User: What chemical problem does this site on a YdhG-like domain-containing protein from Bacteroidota pose for a 63-residue minibinder?

Target: MASEIAELDNYYLKHPEPIQGCLLALKSIILAADKEISHERIYQIPFFCYKGKKLCFLWVNRKKLLLGFVEDKSLFPKIPGVRSKDQFSTMIIDPNADLPLEIILKNLQDGIAKYDRL

Starting binder: SNMSAEELIKKALELLEEAKKEGLSMDEAMAKVIKFLEENPVTAEELYEVLEAGEEFEERFGQ

Predicted structure:
């Protein structure tokens, strides 16, 4: 059985360019945003956690590169009747364009600050 | 789109029930759900809604 690290690497490497290079760049940017961010395989896809709490994930669906910023349910329980889209934001990343770094970093910093205020 | 979020959740819960009856772990069961979602035009919001429903499924059957 492949290790979790090898399975995470395989997730990135299975995609064709330019998606693969873009995913790897995003991985590096997210991990560099804070030393307490860990790279984890959750639900078979790459998640990034801050001090063990889910912060964001990367997913490729039908060649669309998706970056989702989430709230960890252990700290922010799902409220019955409130849709997930009203509680987190997502971005579709164009792998052929410059990355919107200011927006990405703001969302990461907002999520980190939310967890630190608890 | 082809399927609504409600239809995606219903199908995902069916897959989880089947996997549980087969004795698969929750990780193995969720892998089947992710594969199903990747075969369909699903948004990131819909993905996360399905994932949350799967966590609720696990919590109910973990009690």
């Amino acid at each position: 059985m492949a290790s979790e690290i090898a399975e995470l690497d395989n997730y990135y490497l299975k995609h064709p360019e330019p998606i693969q290079g873009c995913l790897l760049a995003l991985k590096s940017i997210i991990l560099a945003a804070d030393k307490e961010i860990s790279h984890e395989r959750i639900y078979q896809i790459p998640f990034f956690c801050y001090k063990g709490k889910k912060l964001c994930f990367l997913w490729v669906n039908r060649k669309k590169l998706l970056l989702g910023f989430v709230e960890d349910k252990s700290l922010f329980p799902k409220i019955p009747g409130v849709r997930s889209k009203d509680q987190f934001s997502t971005m579709i990343i164009d792998p052929n364009a410059d990355l919107p770094l200011e927006i990405i970093l703001k969302n990461l910093q907002d999520g980190i600050a939310k967890y630190d205020r608890l | 789109s082809n399927m609504s979020a409600e239809e995606l959740i219903k199908k995902a819960l069916e897959l989880l029930e089947e996997a549980k009856k087969e004795g698969l772990s929750m990780d193995e069961a969720m892998a089947k759900v992710i594969k199903f979602l990747e075969e369909n035009p699903v948004t990131a919001e819909e993905l996360y809604e399905v994932l949350e429903a799967g966590e609720e499924f696990e919590e109910r059957f973990g009690q």

Advisor: The site mixes oily and charged surfaces. The target's strands present Ile45, Phe57, Trp59 and Leu66, while its loops carry Tyr43, Gln44 and basic residues such as Lys73 and Lys78. The binder, using its second and third helices, has to cover the hydrophobic patch without stranding polar groups. Every structure and binding outcome here is a computed prediction, not an experimental measurement.

User: Is Y48L an upgrade in the first trial?

Advisor: No, a predicted sidegrade. The binder's Tyr48 rests against the target's Val70 and Phe88 and hydrogen-bonds to the Glu71 backbone. Leucine gives up that bond and touches Phe57 and Phe88, perhaps a fair trade. The starting design remains the current lead.

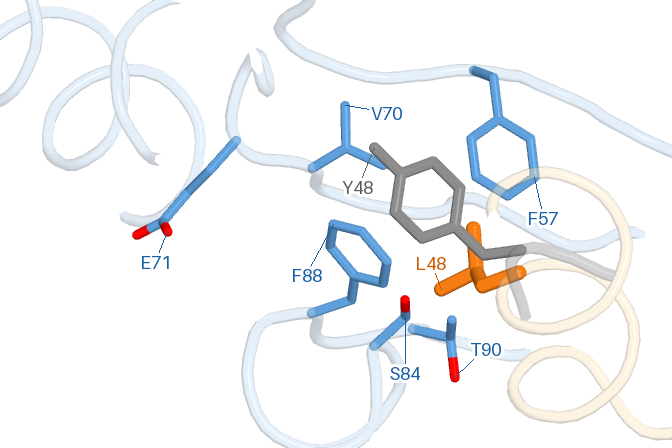
Y48L near the target's Phe57, Val70 and Phe88, with the old side chain gray, the new one orange and target residues blue. In every panel, a dashed line is a polar contact in that particular model; the description keeps to bonds found in a majority of the models.

User: Is binding better after E52D, or not?

Advisor: Not better; the prediction is unchanged. The shorter acid loses a hydrogen bond to the target's Ser84, but keeps the salt bridge to Lys78 and adds one to Lys73. Either acid seems to suit these lysines, and Glu52 stays.

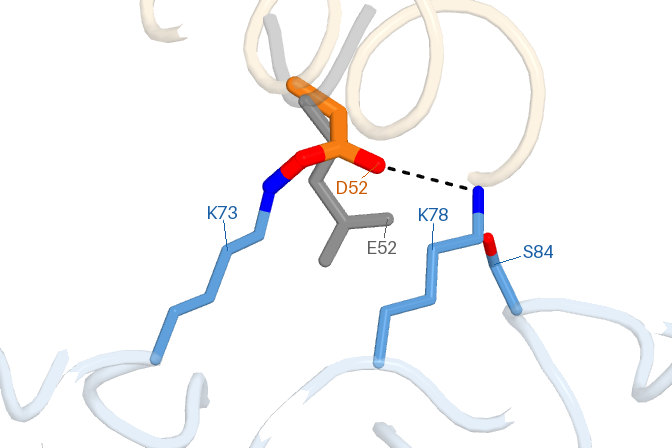
E52D with the target's Lys73, Lys78 and Ser84.

User: Does the E45D variant bind more tightly than the current lead?

Advisor: No, just as tightly, as modelled. The binder's Glu45 touches the target's Lys85, Phe88 and Thr90, hydrogen-bonding to the last. Aspartate reaches only Lys85, suggesting the other contacts matter little. The mutation is dropped.

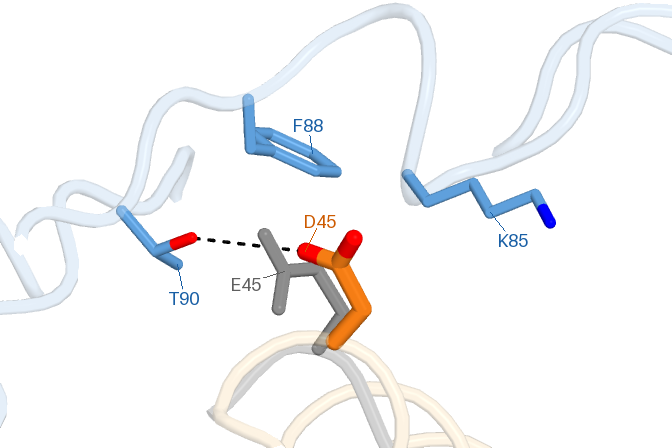
E45D with the target's Lys85, Phe88 and Thr90.

User: Could E59D cost the binder some grip?

Advisor: No, the predicted grip stays as before. Position 59 loses its salt bridge to the target's Lys73, and the binder's Glu52 lets go of Ser84. Water may readily replace such polar partners. The current lead stands.

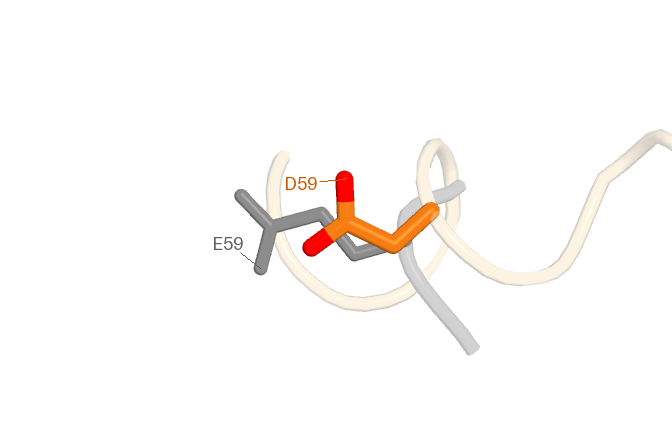
E59D, with the old binder laid onto the new pose and no target residue close enough to draw.

User: Is M26F+N40H an upgrade?

Advisor: Yes, a predicted upgrade, and it becomes the current lead. Met26 has no lasting target contact, whereas Phe26 meets the target's Tyr43, as the binder's Asp27 and Ala31 now do. His40 keeps asparagine's backbone hydrogen bond to the target's Asn61, and the binder's Glu49 gains a salt bridge to Arg83. Enclosing the tyrosine ring plausibly helps, but neither mutation can be credited alone.

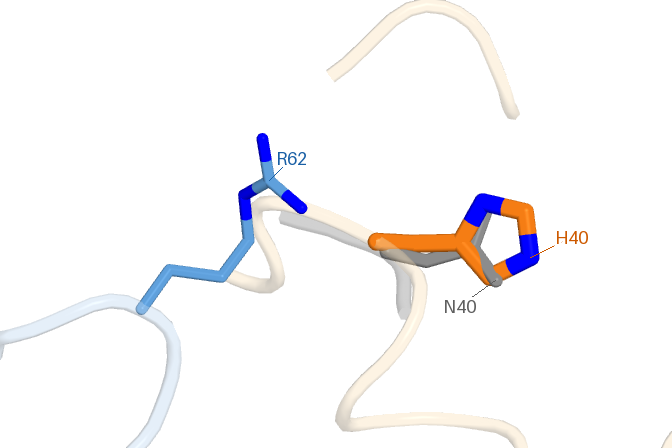
N40H beside the target's Arg62.

User: Is binding better after I34Q, or not?

Advisor: It's predicted to be worse, so Ile34 stays. Isoleucine lies against the target's Trp59. Glutamine hydrogen-bonds to Trp59 and the Tyr43 backbone and touches Gln44, but the binder shifts, and its Asp27 and Ala31 leave Tyr43. The new bonds apparently cannot replace the hydrophobic fit.

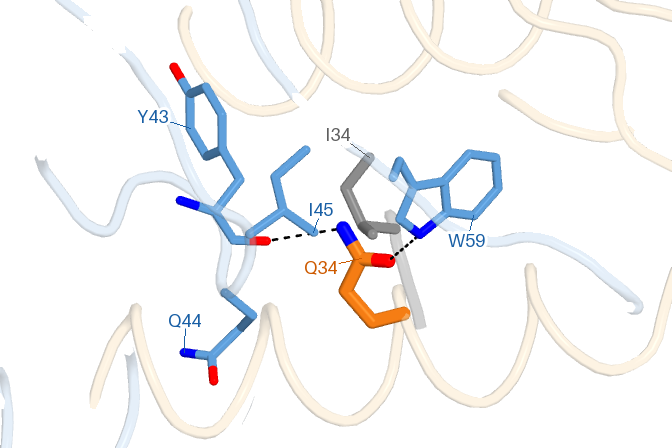
I34Q among the target's Tyr43, Gln44, Ile45 and Trp59.

User: Does L47F bind more tightly than the current lead?

Advisor: Yes, more tightly in the prediction, and it is carried forward. The binder's Leu47 touches the target's Phe57 and Trp59; phenylalanine keeps both and reaches Leu66. The binder's Ile34 also gains Tyr43 and Ile45. The larger ring probably fills this oily patch better, outweighing lost contacts with the target's Arg62 and Ser84.

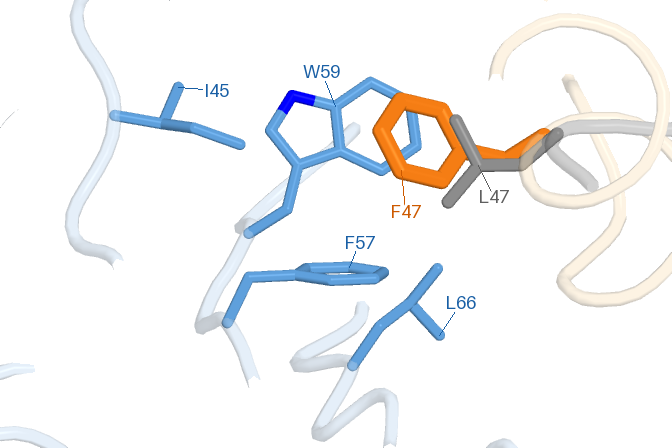
L47F among the target's Ile45, Phe57, Trp59 and Leu66.

User: Could A31I cost some grip?

Advisor: Yes, the modelled grip loosens greatly, and Ala31 stays. Both side chains touch the target's Tyr43 and Gln44, but with isoleucine the binder's Asp27 loses Tyr43 and its Ile34 loses Trp59. The branched side chain probably props the helix away from the target.

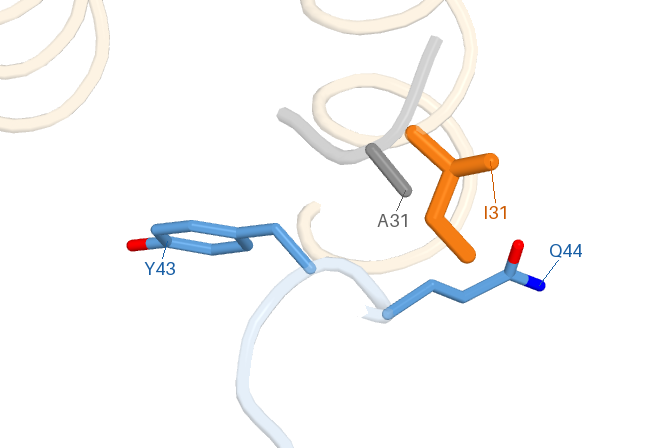
A31I against the target's Tyr43 and Gln44.

User: Is E56D an upgrade?

Advisor: Yes, a computed upgrade, and it joins the current lead. Both acids lie against the target's Lys78 and form a salt bridge with it, so the contacts don't explain the gain.

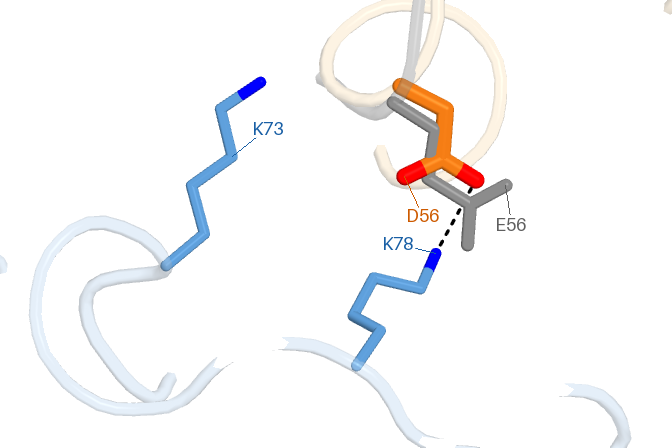
E56D near the target's Lys73 and Lys78.

User: Is binding better after I34Q+Y48V, or not?

Advisor: It's predicted to be far worse, and the pair is discarded. Gln34 trades the target's Tyr43, Ile45 and Trp59 for Gln44. In the current lead, the binder's Tyr48 touches the target's Phe57 and Thr90 and hydrogen-bonds to the backbones of Phe69 and Ser89; valine retains only Phe57. Since I34Q is harmful alone, valine's share is unclear.

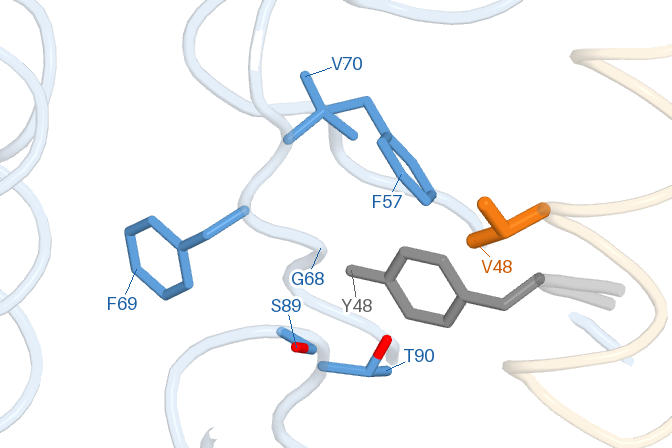
Y48V with the target's Phe57, Phe69, Ser89 and Thr90.

User: Does A5K bind more tightly than the current lead?

Advisor: No, the expected affinity is about the same. Neither alanine nor lysine makes steady target contact from the binder's first helix, which probably explains the indifference. Ala5 stays.

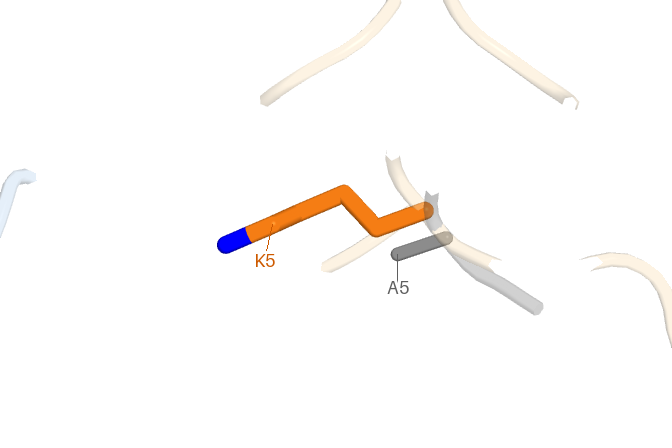
A5K, with no target residue near enough to draw.

User: Could E38D cost some grip?

Advisor: Yes, the predicted grip loosens, so Glu38 stays. Glutamate both hydrogen-bonds to the target's Trp59 and lies against it. Aspartate keeps only the bond, suggesting that the extra methylene supplies useful packing. Farther away, the binder's Glu55 and Glu58 lose contacts with the target's Lys73.

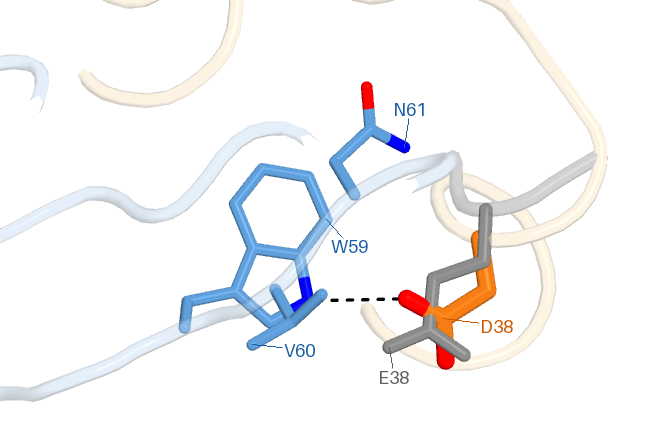
E38D beside the target's Trp59, Val60 and Asn61.

User: Is I34Q alone an upgrade on the current lead, now that it carries L47F and E56D?

Advisor: No, a large predicted downgrade, and it is rejected. Ile34 now spans the target's Tyr43, Ile45 and Trp59, whereas glutamine only hydrogen-bonds to the Tyr43 backbone. The binder moves, and its Phe26 and Asp27 come off Tyr43. With isoleucine better seated, there may be more to lose.

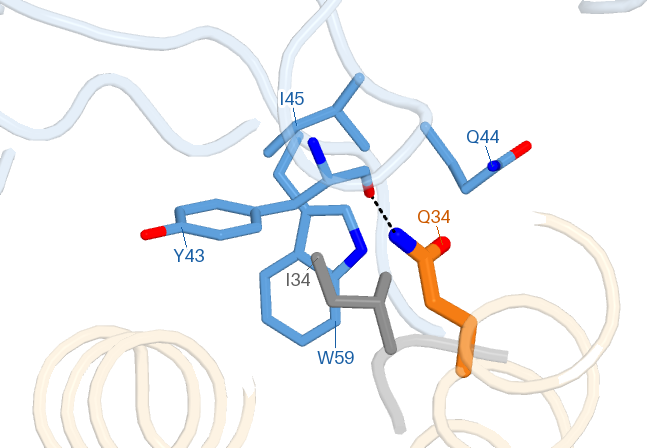
I34Q with the target's Tyr43, Gln44, Ile45 and Trp59.

User: Is binding better after I9V+I34Q, or not?

Advisor: It's computed to be worse, and neither is kept. Position 9, in the first helix, has no steady target contact either way. Gln34 hydrogen-bonds to the target's Trp59 and Tyr43 backbone, while the binder's Asp27 abandons Tyr43 for Arg41 and Gln44. Again, polar contacts seem a poor substitute for isoleucine's packing.

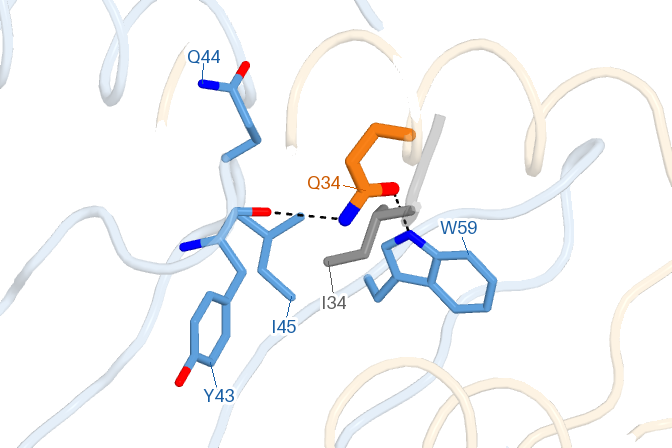
I34Q surrounded by the target's Tyr43, Gln44, Ile45 and Trp59.

User: Does K35D bind more tightly than the current lead?

Advisor: No, far less tightly by prediction, so Lys35 stays. Lysine hydrogen-bonds to the target's Gln44, while aspartate finds no steady partner. The binder settles differently, and its Phe26 and Asp27 lose Tyr43. Shorter reach, reversed charge or aspartate's weaker preference for helices could be responsible.

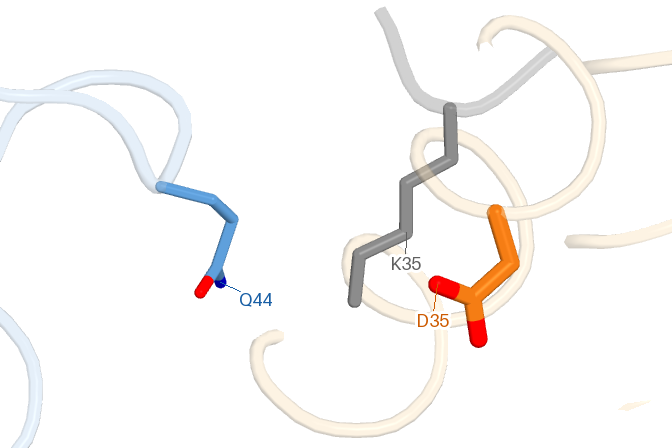
K35D near the target's Gln44.

User: Could I34Q+E38D cost some grip?

Advisor: Yes, the modelled grip loosens sharply, and the current lead stands. Both original residues lie against the target's Trp59, but their replacements only graze the target. The binder's Phe26 and Asp27 also lose Tyr43. Each mutation is unfavorable alone, and together they probably leave the aromatic rings poorly covered.

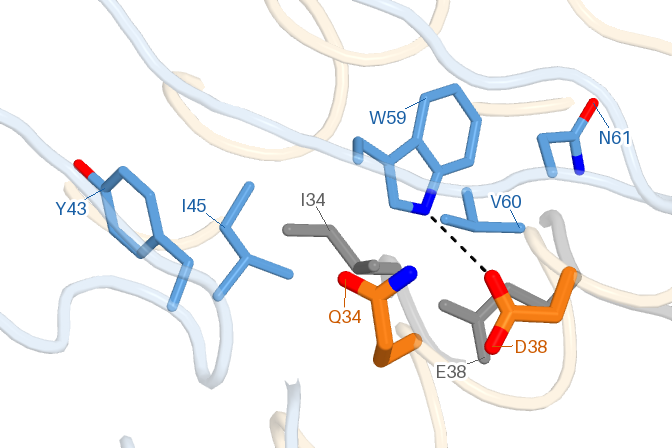
E38D and I34Q near the target's Tyr43, Ile45, Trp59 and Asn61.

User: Is E38D+T43S an upgrade?

Advisor: No, a large predicted downgrade, so it is dropped. Asp38 again keeps the hydrogen bond to the target's Trp59 without the packing, and the binder's Glu58 loses its salt bridge to Lys73. The binder's loop position 43 only brushes the target's Lys64 as either threonine or serine, so the contacts don't explain why the pair fares worse than E38D alone.

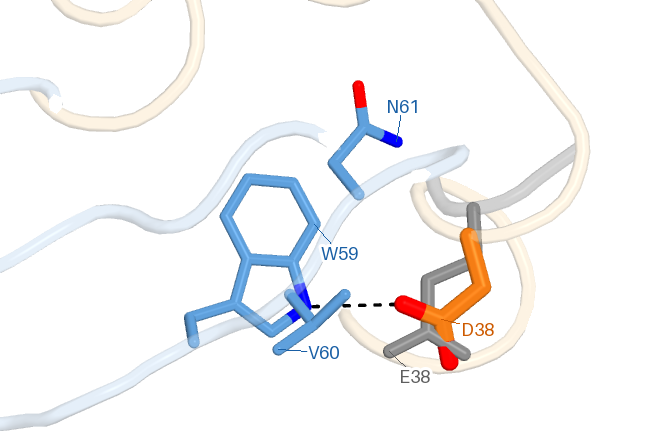
E38D with the target's Trp59, Val60 and Asn61.

User: Which design is best overall?

Advisor: The one carrying M26F+N40H+L47F+E56D. It is predicted to bind far better than the starting design, with a confidently modelled interface.

Final binder: SNMSAEELIKKALELLEEAKKEGLSFDEAMAKVIKFLEEHPVTAEEFYEVLEAGEDFEERFGQ

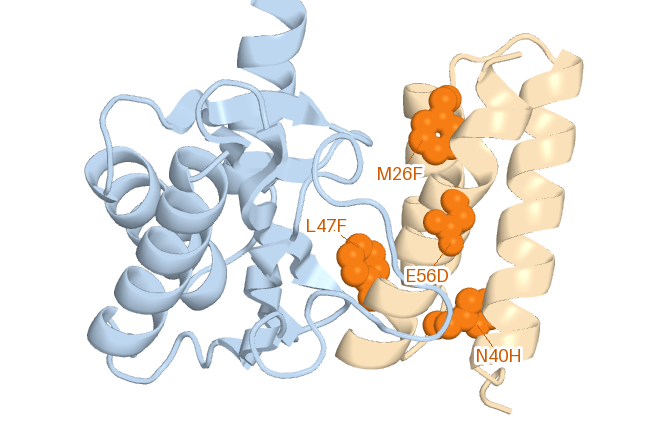
The whole final complex, with the target pale blue, the binder pale orange and side chains that differ from the start as orange spheres.

User: What does this target want from a binder?

Advisor: The predictions favor close hydrophobic cover for its aromatic residues. Binder position 47 does best with phenylalanine against the target's Phe57, Trp59 and Leu66, and position 34 with isoleucine across Tyr43, Ile45 and Trp59. The binder's Phe26, Asp27, Met30, Leu51, Glu55 and a small Ala31 surround the target's Tyr43, though Phe26 is tested only alongside His40. Binder position 48 accepted leucine as well as tyrosine in the starting design.

Among polar residues, the predictions favor Glu38 against the target's Trp59, Lys35 reaching its Gln44, and Asp56 facing its Lys78. The binder's acids at 45, 52 and 59 tolerate shortening. They disfavor glutamine at binder position 34, bulk at 31 and aspartate at 35 or 38; extra hydrogen bonds do not appear to repay lost packing around the target's Tyr43 and Trp59.